The target is SconC from Saccharomycetales.

Target sequence: MSSSGPKVIIISSDEEKFPVDQQIAEKSILIKNMINDLNPDGLQEDFEIPTPNVRASVLSKVLEWCEHHRNTQFPEDEDDDIKKSVPVEEWDRSFLKVDQEMLYEIILAANYLNIKPLLESGCKMVAEMIKSKSPEELRRTNSVVRWLSR

Starting minibinder sequence: RSEEEEEEELLEELIEEFEADEEDDDDSFYRFVYKAFRRYLNRNAKSPSKSGARNRRRRFERFFDKLITIYLAYRRRKRRRRERRKR

The two are predicted to dock like this:
Amino acid sequence: MSSSGPKVIIISSDEEKFPVDQQIAEKSILIKNMINDLNPDGLQEDFEIPTPNVRASVLSKVLEWCEHHRNTQFPEDEDDDIKKSVPVEEWDRSFLKVDQEMLYEIILAANYLNIKPLLESGCKMVAEMIKSKSPEELRRTNSVVRWLSR
Amino acid sequence: RSEEEEEEELLEELIEEFEADEEDDDDSFYRFVYKAFRRYLNRNAKSPSKSGARNRRRRFERFFDKLITIYLAYRRRKRRRRERRKR
């Protein structure tokens, strides 16, 4: 069956509208809570949610991740800490091969929207970037982690 | 009170936690990075930047420099421990 029900319309800080299925939007716990708080009887019509700190280019990337993972189940939050990282899937690794500023913005957006698996994947990519460089390379670039390998 | 003093306090807390972590595996640094990001971002969420994207980027870049510094110290300690055990 097609997704003919009401849409969640996520609005970027630069006012671009992103209509998505509720299932995709609810990958964000922030958005899920806003929907439930303001629609206790369920979503009856399209519902607009502004995200004032996430510009359209970043929001587009985040929603692409949510769409790819619409049917993915992630580990539950009963773990108080992360003892072992979940491997970054090949798709996620390719998706996060972006410039440093975009990776930073995706991490900020994932934390703001409370999308824990995306935040974890972003942090894993940062850790791998640092671990992949020799001590000499790191000393040369000790002021900022940058994509100098262009 | 200053942003720099708050970042220094965060760094000291994270170093103590990282040094207390007895597991010395490939995921040790990842767990440290994740905890550092969560605490850094949550601390900044209570005081959103008023100076805009450029200031936010500079603070993030300083934060990354601290992560690198910690990682280099960690690698140096790990290498010294392995060399002592060879004897």

All structures and effects on binding described here were computed, and none has been tested by experiment.

The first design, R to S at position 59, was built from the starting binder, which served as the initial reference. It was predicted to be neither a stronger nor a weaker binder. Position 59 lay in the binder's third helix and made no lasting contact with the target as either residue, which probably explains the tolerance. Elsewhere, the salt bridge from binder D27 to target K124 disappeared at no evident cost. The substitution was not kept.

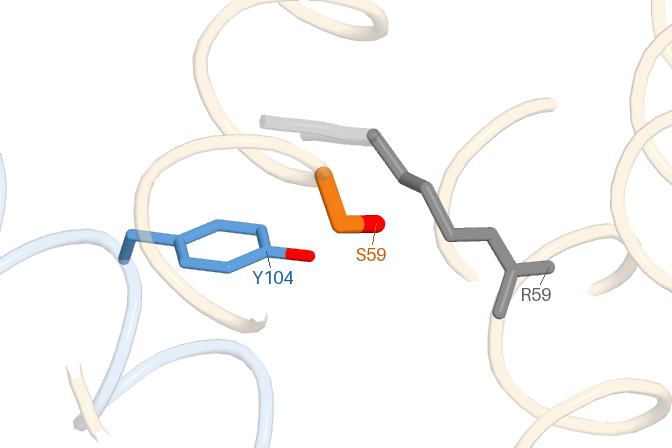
R to S at binder position 59 near target Y104, with the old side chain in gray, the new one in orange and target residues in blue. In every panel, a dashed line is a polar contact in that particular model; the text counts only contacts that most of the models share.

The predicted effect of L to Y at position 67 was to weaken binding greatly. In the third helix, L67 had only grazed target I130. The larger tyrosine pressed against target V126 and M129, but the binder shifted on the target, losing the D27 salt bridge and the backbone hydrogen bonds from binder D26 to target K131 and binder R56 to target Y104. A new salt bridge from D26 to K131 did not make up the difference. The site apparently had too little room for the ring, and the reference stood.

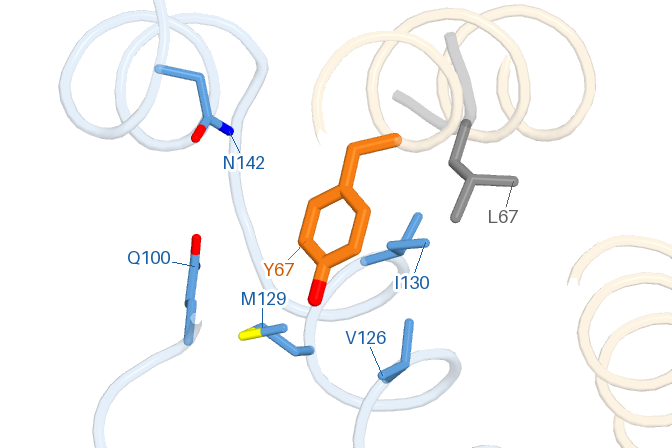
L to Y at binder position 67, with target Q100, V126, M129, I130 and N142.

When F to P at position 37 was introduced, modeled binding became far weaker. F37, in the second helix, had rested on a hydrophobic patch formed by target I107, C123 and V126. No reliable bound arrangement emerged for the proline design, so its contacts could not be read. Proline both removes the aromatic ring and lacks the backbone NH that a helix uses for hydrogen bonding, and either could have contributed. The design was set aside.

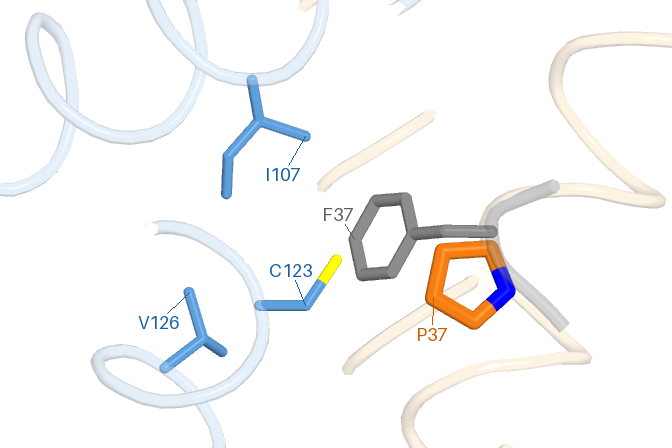
F to P at binder position 37, with target I107, C123 and V126.

Given R to S at position 31, the binder was expected to bind the target less well. From the second helix, R31 had lain against K83 in a target loop and hydrogen-bonded to its backbone. Serine only brushed target I82, and binder D27 lost its hydrogen bond to target S85 and its salt bridge to K124. A side chain this short probably could not support the contact with the loop. R31 was retained.

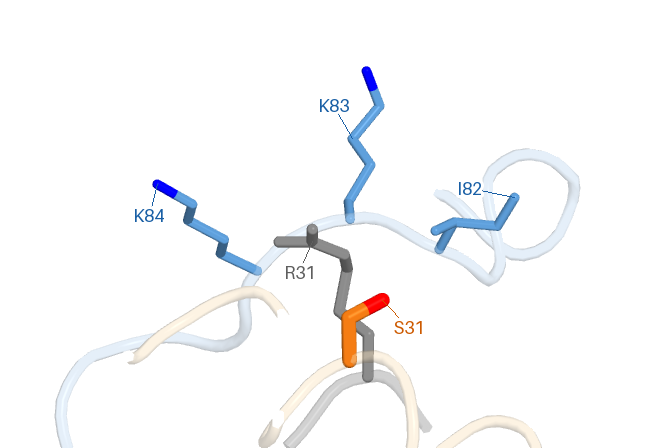
R to S at binder position 31, with target I82, K83 and K84.

Once R to K at position 57 was introduced, the predicted interaction persisted almost unaltered. R57, in the third helix, had formed a salt bridge with target E101. Lysine still touched E101 without forming that bridge. It kept a positive charge beside the acidic residue, which may have been sufficient. The reference did not change.

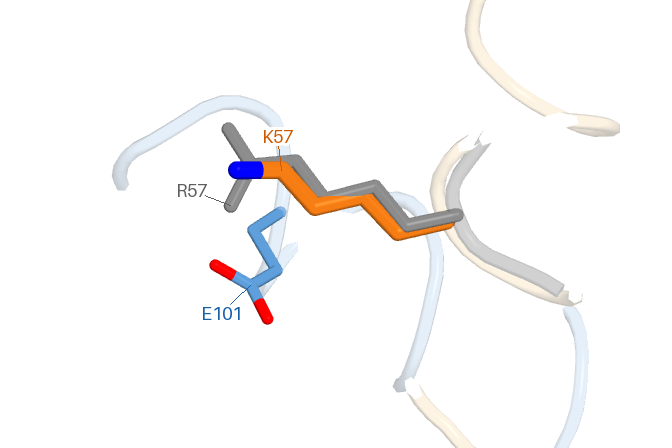
R to K at binder position 57, with target E101.

The next substitution was R to Q at position 75, and the computed outcome was essentially no change in binding. R75 had leaned on target P135 from far along the third helix, whereas glutamine found no consistent partner. This contact at the edge of the interface seemed to contribute little. The substitution was not carried forward.

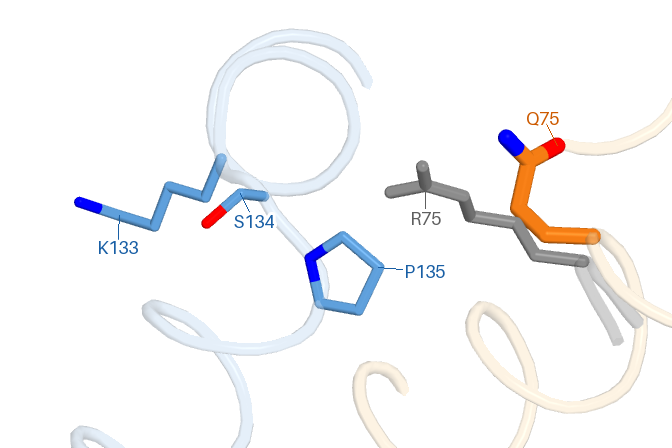
R to Q at binder position 75, with target K133, S134 and P135.

A design combining R to Q at position 31 with R to Y at position 75 was built from the reference and was predicted to be the weaker binder. Q31 made only glancing contact with target K83 and K84 and lacked arginine's hydrogen bond, while binder Y30 lost contact with target I82. Y75 still rested on target P135. The earlier single substitutions made position 31 the likelier cause, although this pair could not establish that. Neither was kept.

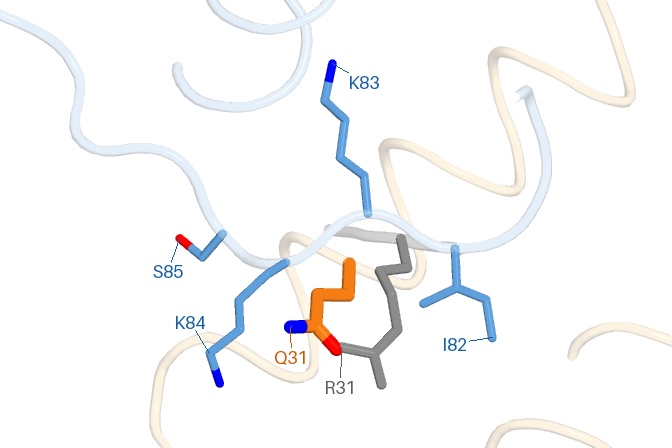
R to Q at binder position 31, with target I82, K83, K84 and S85.

In the model, Y to Q at position 34 weakened binding. Y34, in the second helix, had spanned target I82, L119, E120 and C123, linking a target loop to a target helix. Glutamine scarcely reached E120 and C123, and neighboring binder Y30 lost its packing against I82 and C123. The broad ring therefore seemed both to cover this surface and to help seat Y30. The reference was unchanged.

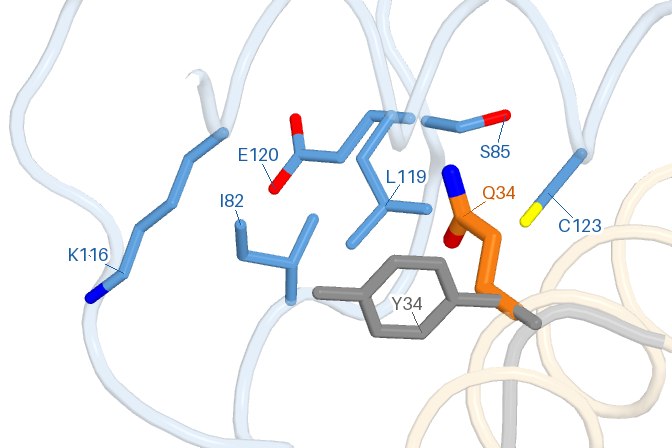
Y to Q at binder position 34, with target I82, S85, K116, L119, E120 and C123.

With D to G at position 26 and R to L at position 31 introduced together, predicted binding stayed about the same. Position 26, in the loop before the second helix, kept its hydrogen bond to target K131, consistent with a bond made through the binder's backbone. L31 gave up the hydrogen bond to target K83 but packed against target I82. Since serine and glutamine had only skimmed this loop, firm contact may have mattered more than charge, though the accompanying glycine left that uncertain. The pair was not adopted.

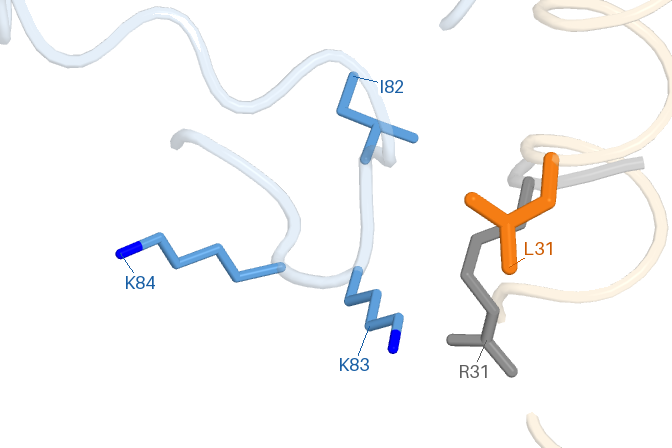
R to L at binder position 31, with target I82, K83 and K84.

Given L to F at position 11, the binder was predicted to bind the target better. This position in the first helix had no stable contact with the target before or after. Elsewhere, binder F37 gained packing against target Y104, and binder F60 against target Q100 and E101, while the backbone hydrogen bond from binder R56 to Y104 was lost. The larger ring may have adjusted how the binder's helices sat together, but no direct contact explained the gain. This design became the reference.

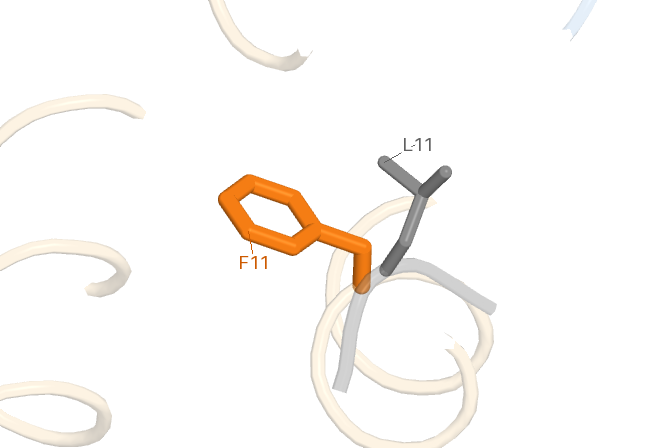
L to F at binder position 11, with no target residue near enough to be shown.

Once Y to S at position 34 was introduced into the new reference, the modeled interaction weakened. Serine formed a hydrogen bond to target E120 but gave up tyrosine's packing across I82, L119, E120 and C123. Binder Y30 also lost contact with target I82 and S85. As with glutamine, a smaller polar residue seemed unable to replace the surface covered by the ring, even with a hydrogen bond of its own. Y34 stayed.

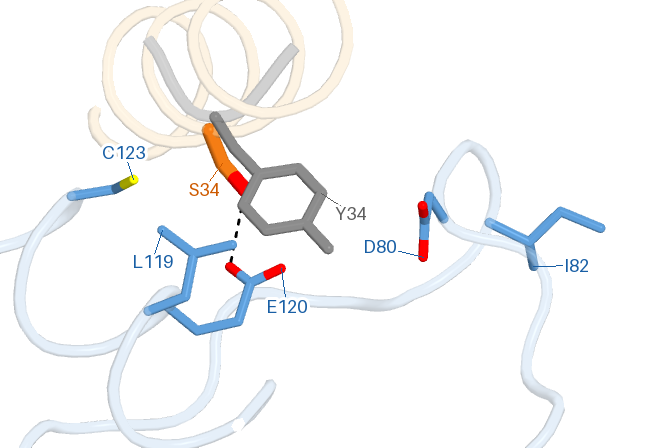
Y to S at binder position 34, with target D80, I82, L119, E120 and C123.

Another design made the substitution D to G at position 65, and the predicted outcome was little or no change. In the reference, D65 of the third helix hydrogen-bonded to target S143. Glycine was left with a faint contact to target N142, and binder L67 no longer packed against target I130. The hydrogen bond appeared dispensable, as polar contacts that compete with water often are. The reference remained in place.

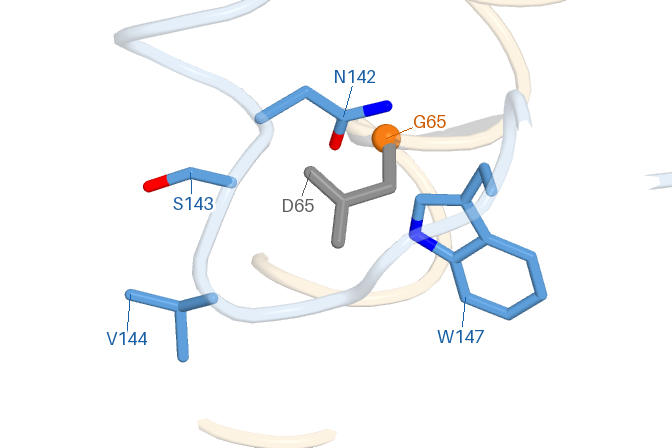
D to G at binder position 65, with target N142, S143, V144 and W147.

The design with K to S at position 35 and L to V at position 41 was built from the reference and was computed to be the stronger binder. K35, in the second helix, had grazed target D81, and L41, in the following loop, had packed against target L108 and N111. Neither replacement held a contact with the target. However, binder F37 now reached L108, and binder D27 settled against target K84 and S85, while some other contacts were lost, including a salt bridge from binder R56 to target E105. The smaller side chains may have let the second helix seat more favorably, but their contributions could not be separated. Both were carried forward with F11 as the new reference.

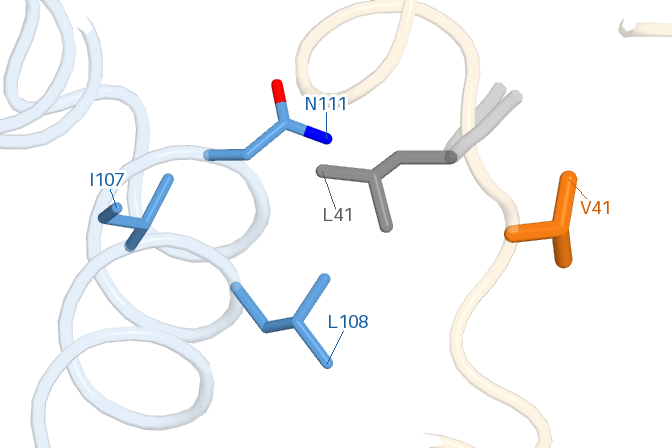
L to V at binder position 41, with target I107, L108 and N111.

The predicted effect of K to R at position 50 together with G to S at position 52 was to leave binding much as it was. Both lay in the loop between the second and third helices and had no regular contact with the target in either form. The salt bridge from binder D27 to target K124 again vanished without an apparent penalty. Neither substitution was kept.

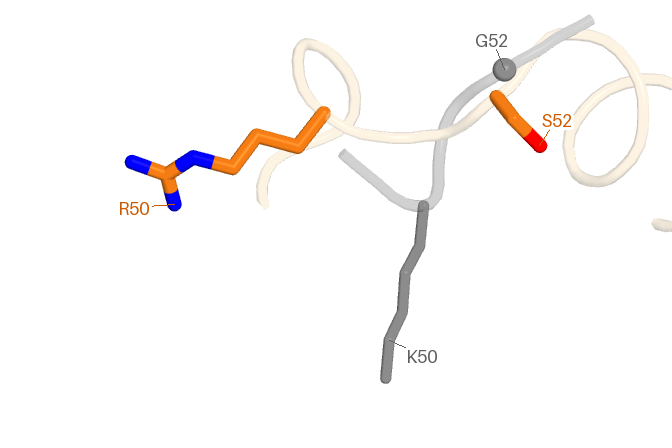
K to R at binder position 50 and G to S at position 52, with the old binder overlaid on the new pose and no target residue near enough to be shown.

When Y to E at position 30 was introduced, predicted binding fell sharply. Y30, in the second helix, had nestled against target I82, S85, C123 and K124. Glutamate instead touched target A127 and placed its negative charge close to target E128. Binder D27 also lost its packing and hydrogen bonds with S85. Lost aromatic packing and charge repulsion probably acted together, and the reference stood.

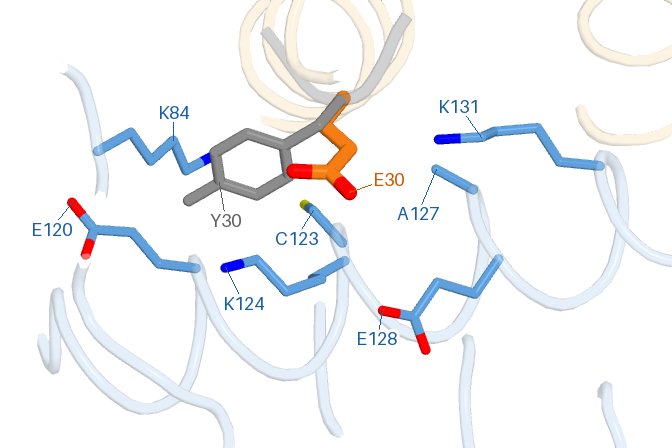
Y to E at binder position 30, with target K84, E120, C123, K124, A127, E128 and K131.

Given E to P at position 23, the binder was expected to bind far less well. E23, in the loop before the second helix, had only lightly touched target K83, and proline made no sustained contact. Yet the binder moved on the target: D26 lost its hydrogen bond to target K131, D27 lost its contacts with target K84 and the S85 backbone, and binder R38 came near the like charge of target K116. Proline's restricted backbone may have distorted the loop that positioned these residues. The design was not kept.

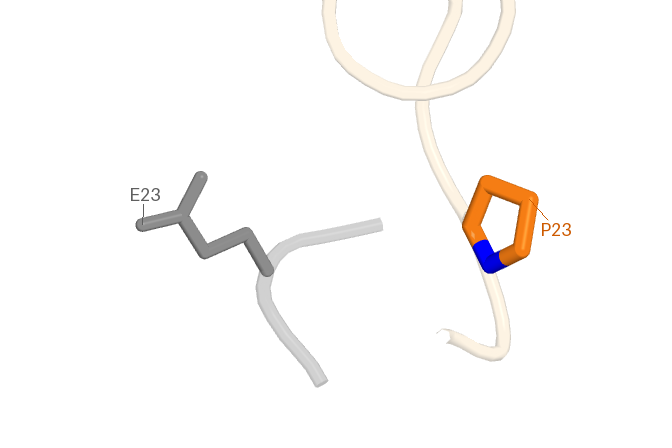
E to P at binder position 23, with the old binder overlaid on the new pose and no target residue near enough to be shown.

Once F to I at position 37 and R to A at position 77 were introduced, the computed interaction weakened greatly. In the reference, F37 packed against target Y104, I107, L108 and C123, and its backbone hydrogen-bonded to target N111. Isoleucine retained only I107 and C123. The binder shifted, and its D27, R31 and R38 lost hydrogen bonds to target S85, K83 and N111, respectively. Position 77, in the third helix, had no steady contact with the target either way. Loss of the ring was thus the likelier cause and agreed with the proline result, although it was not isolated here. The reference was retained.

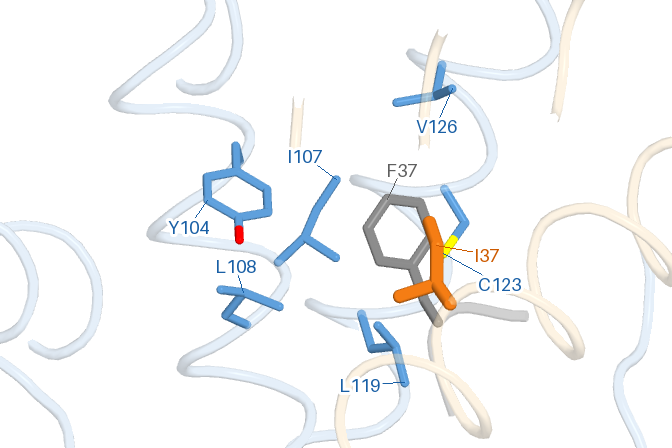
F to I at binder position 37, with target Y104, I107, L108, L119, C123 and V126.

The best design overall carried L to F at position 11, K to S at position 35 and L to V at position 41. It was predicted to bind far better than the starting binder, with a confidently modeled interface.

Final sequence: RSEEEEEEELFEELIEEFEADEEDDDDSFYRFVYSAFRRYVNRNAKSPSKSGARNRRRRFERFFDKLITIYLAYRRRKRRRRERRKR

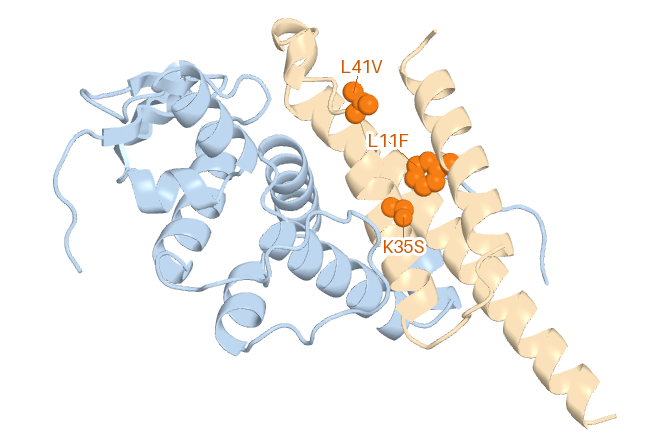
The final complex, with the target in pale blue, the binder in pale orange and side chains that differ from the start as orange spheres.

For this target, the predictions favored large aromatic side chains along one face of the binder's second helix. Y30 and Y34 covered the surface between target I82 and the helix bearing C123, and F37 filled the patch around target Y104, I107 and L108. Position 31 appeared to need a side chain that sat firmly against target I82 or K83, as arginine did and leucine perhaps could. Binder F29, F60, F64, I68, Y71 and L72 extended the packing over target Y104, V126, I130 and L138, but were never varied.

The models tolerated the tested substitutions at binder positions 50, 52, 57, 59 and 65, and glutamine at 75. They favored F11 and the pairing of S35 with V41, apparently through indirect effects. They disfavored smaller polar residues at 34, serine at 31, a negative charge at 30 near target E128, tyrosine's bulk at 67, and proline at 23 or 37. Overall, predicted binding depended more on keeping the aromatic face seated than on preserving individual peripheral salt bridges.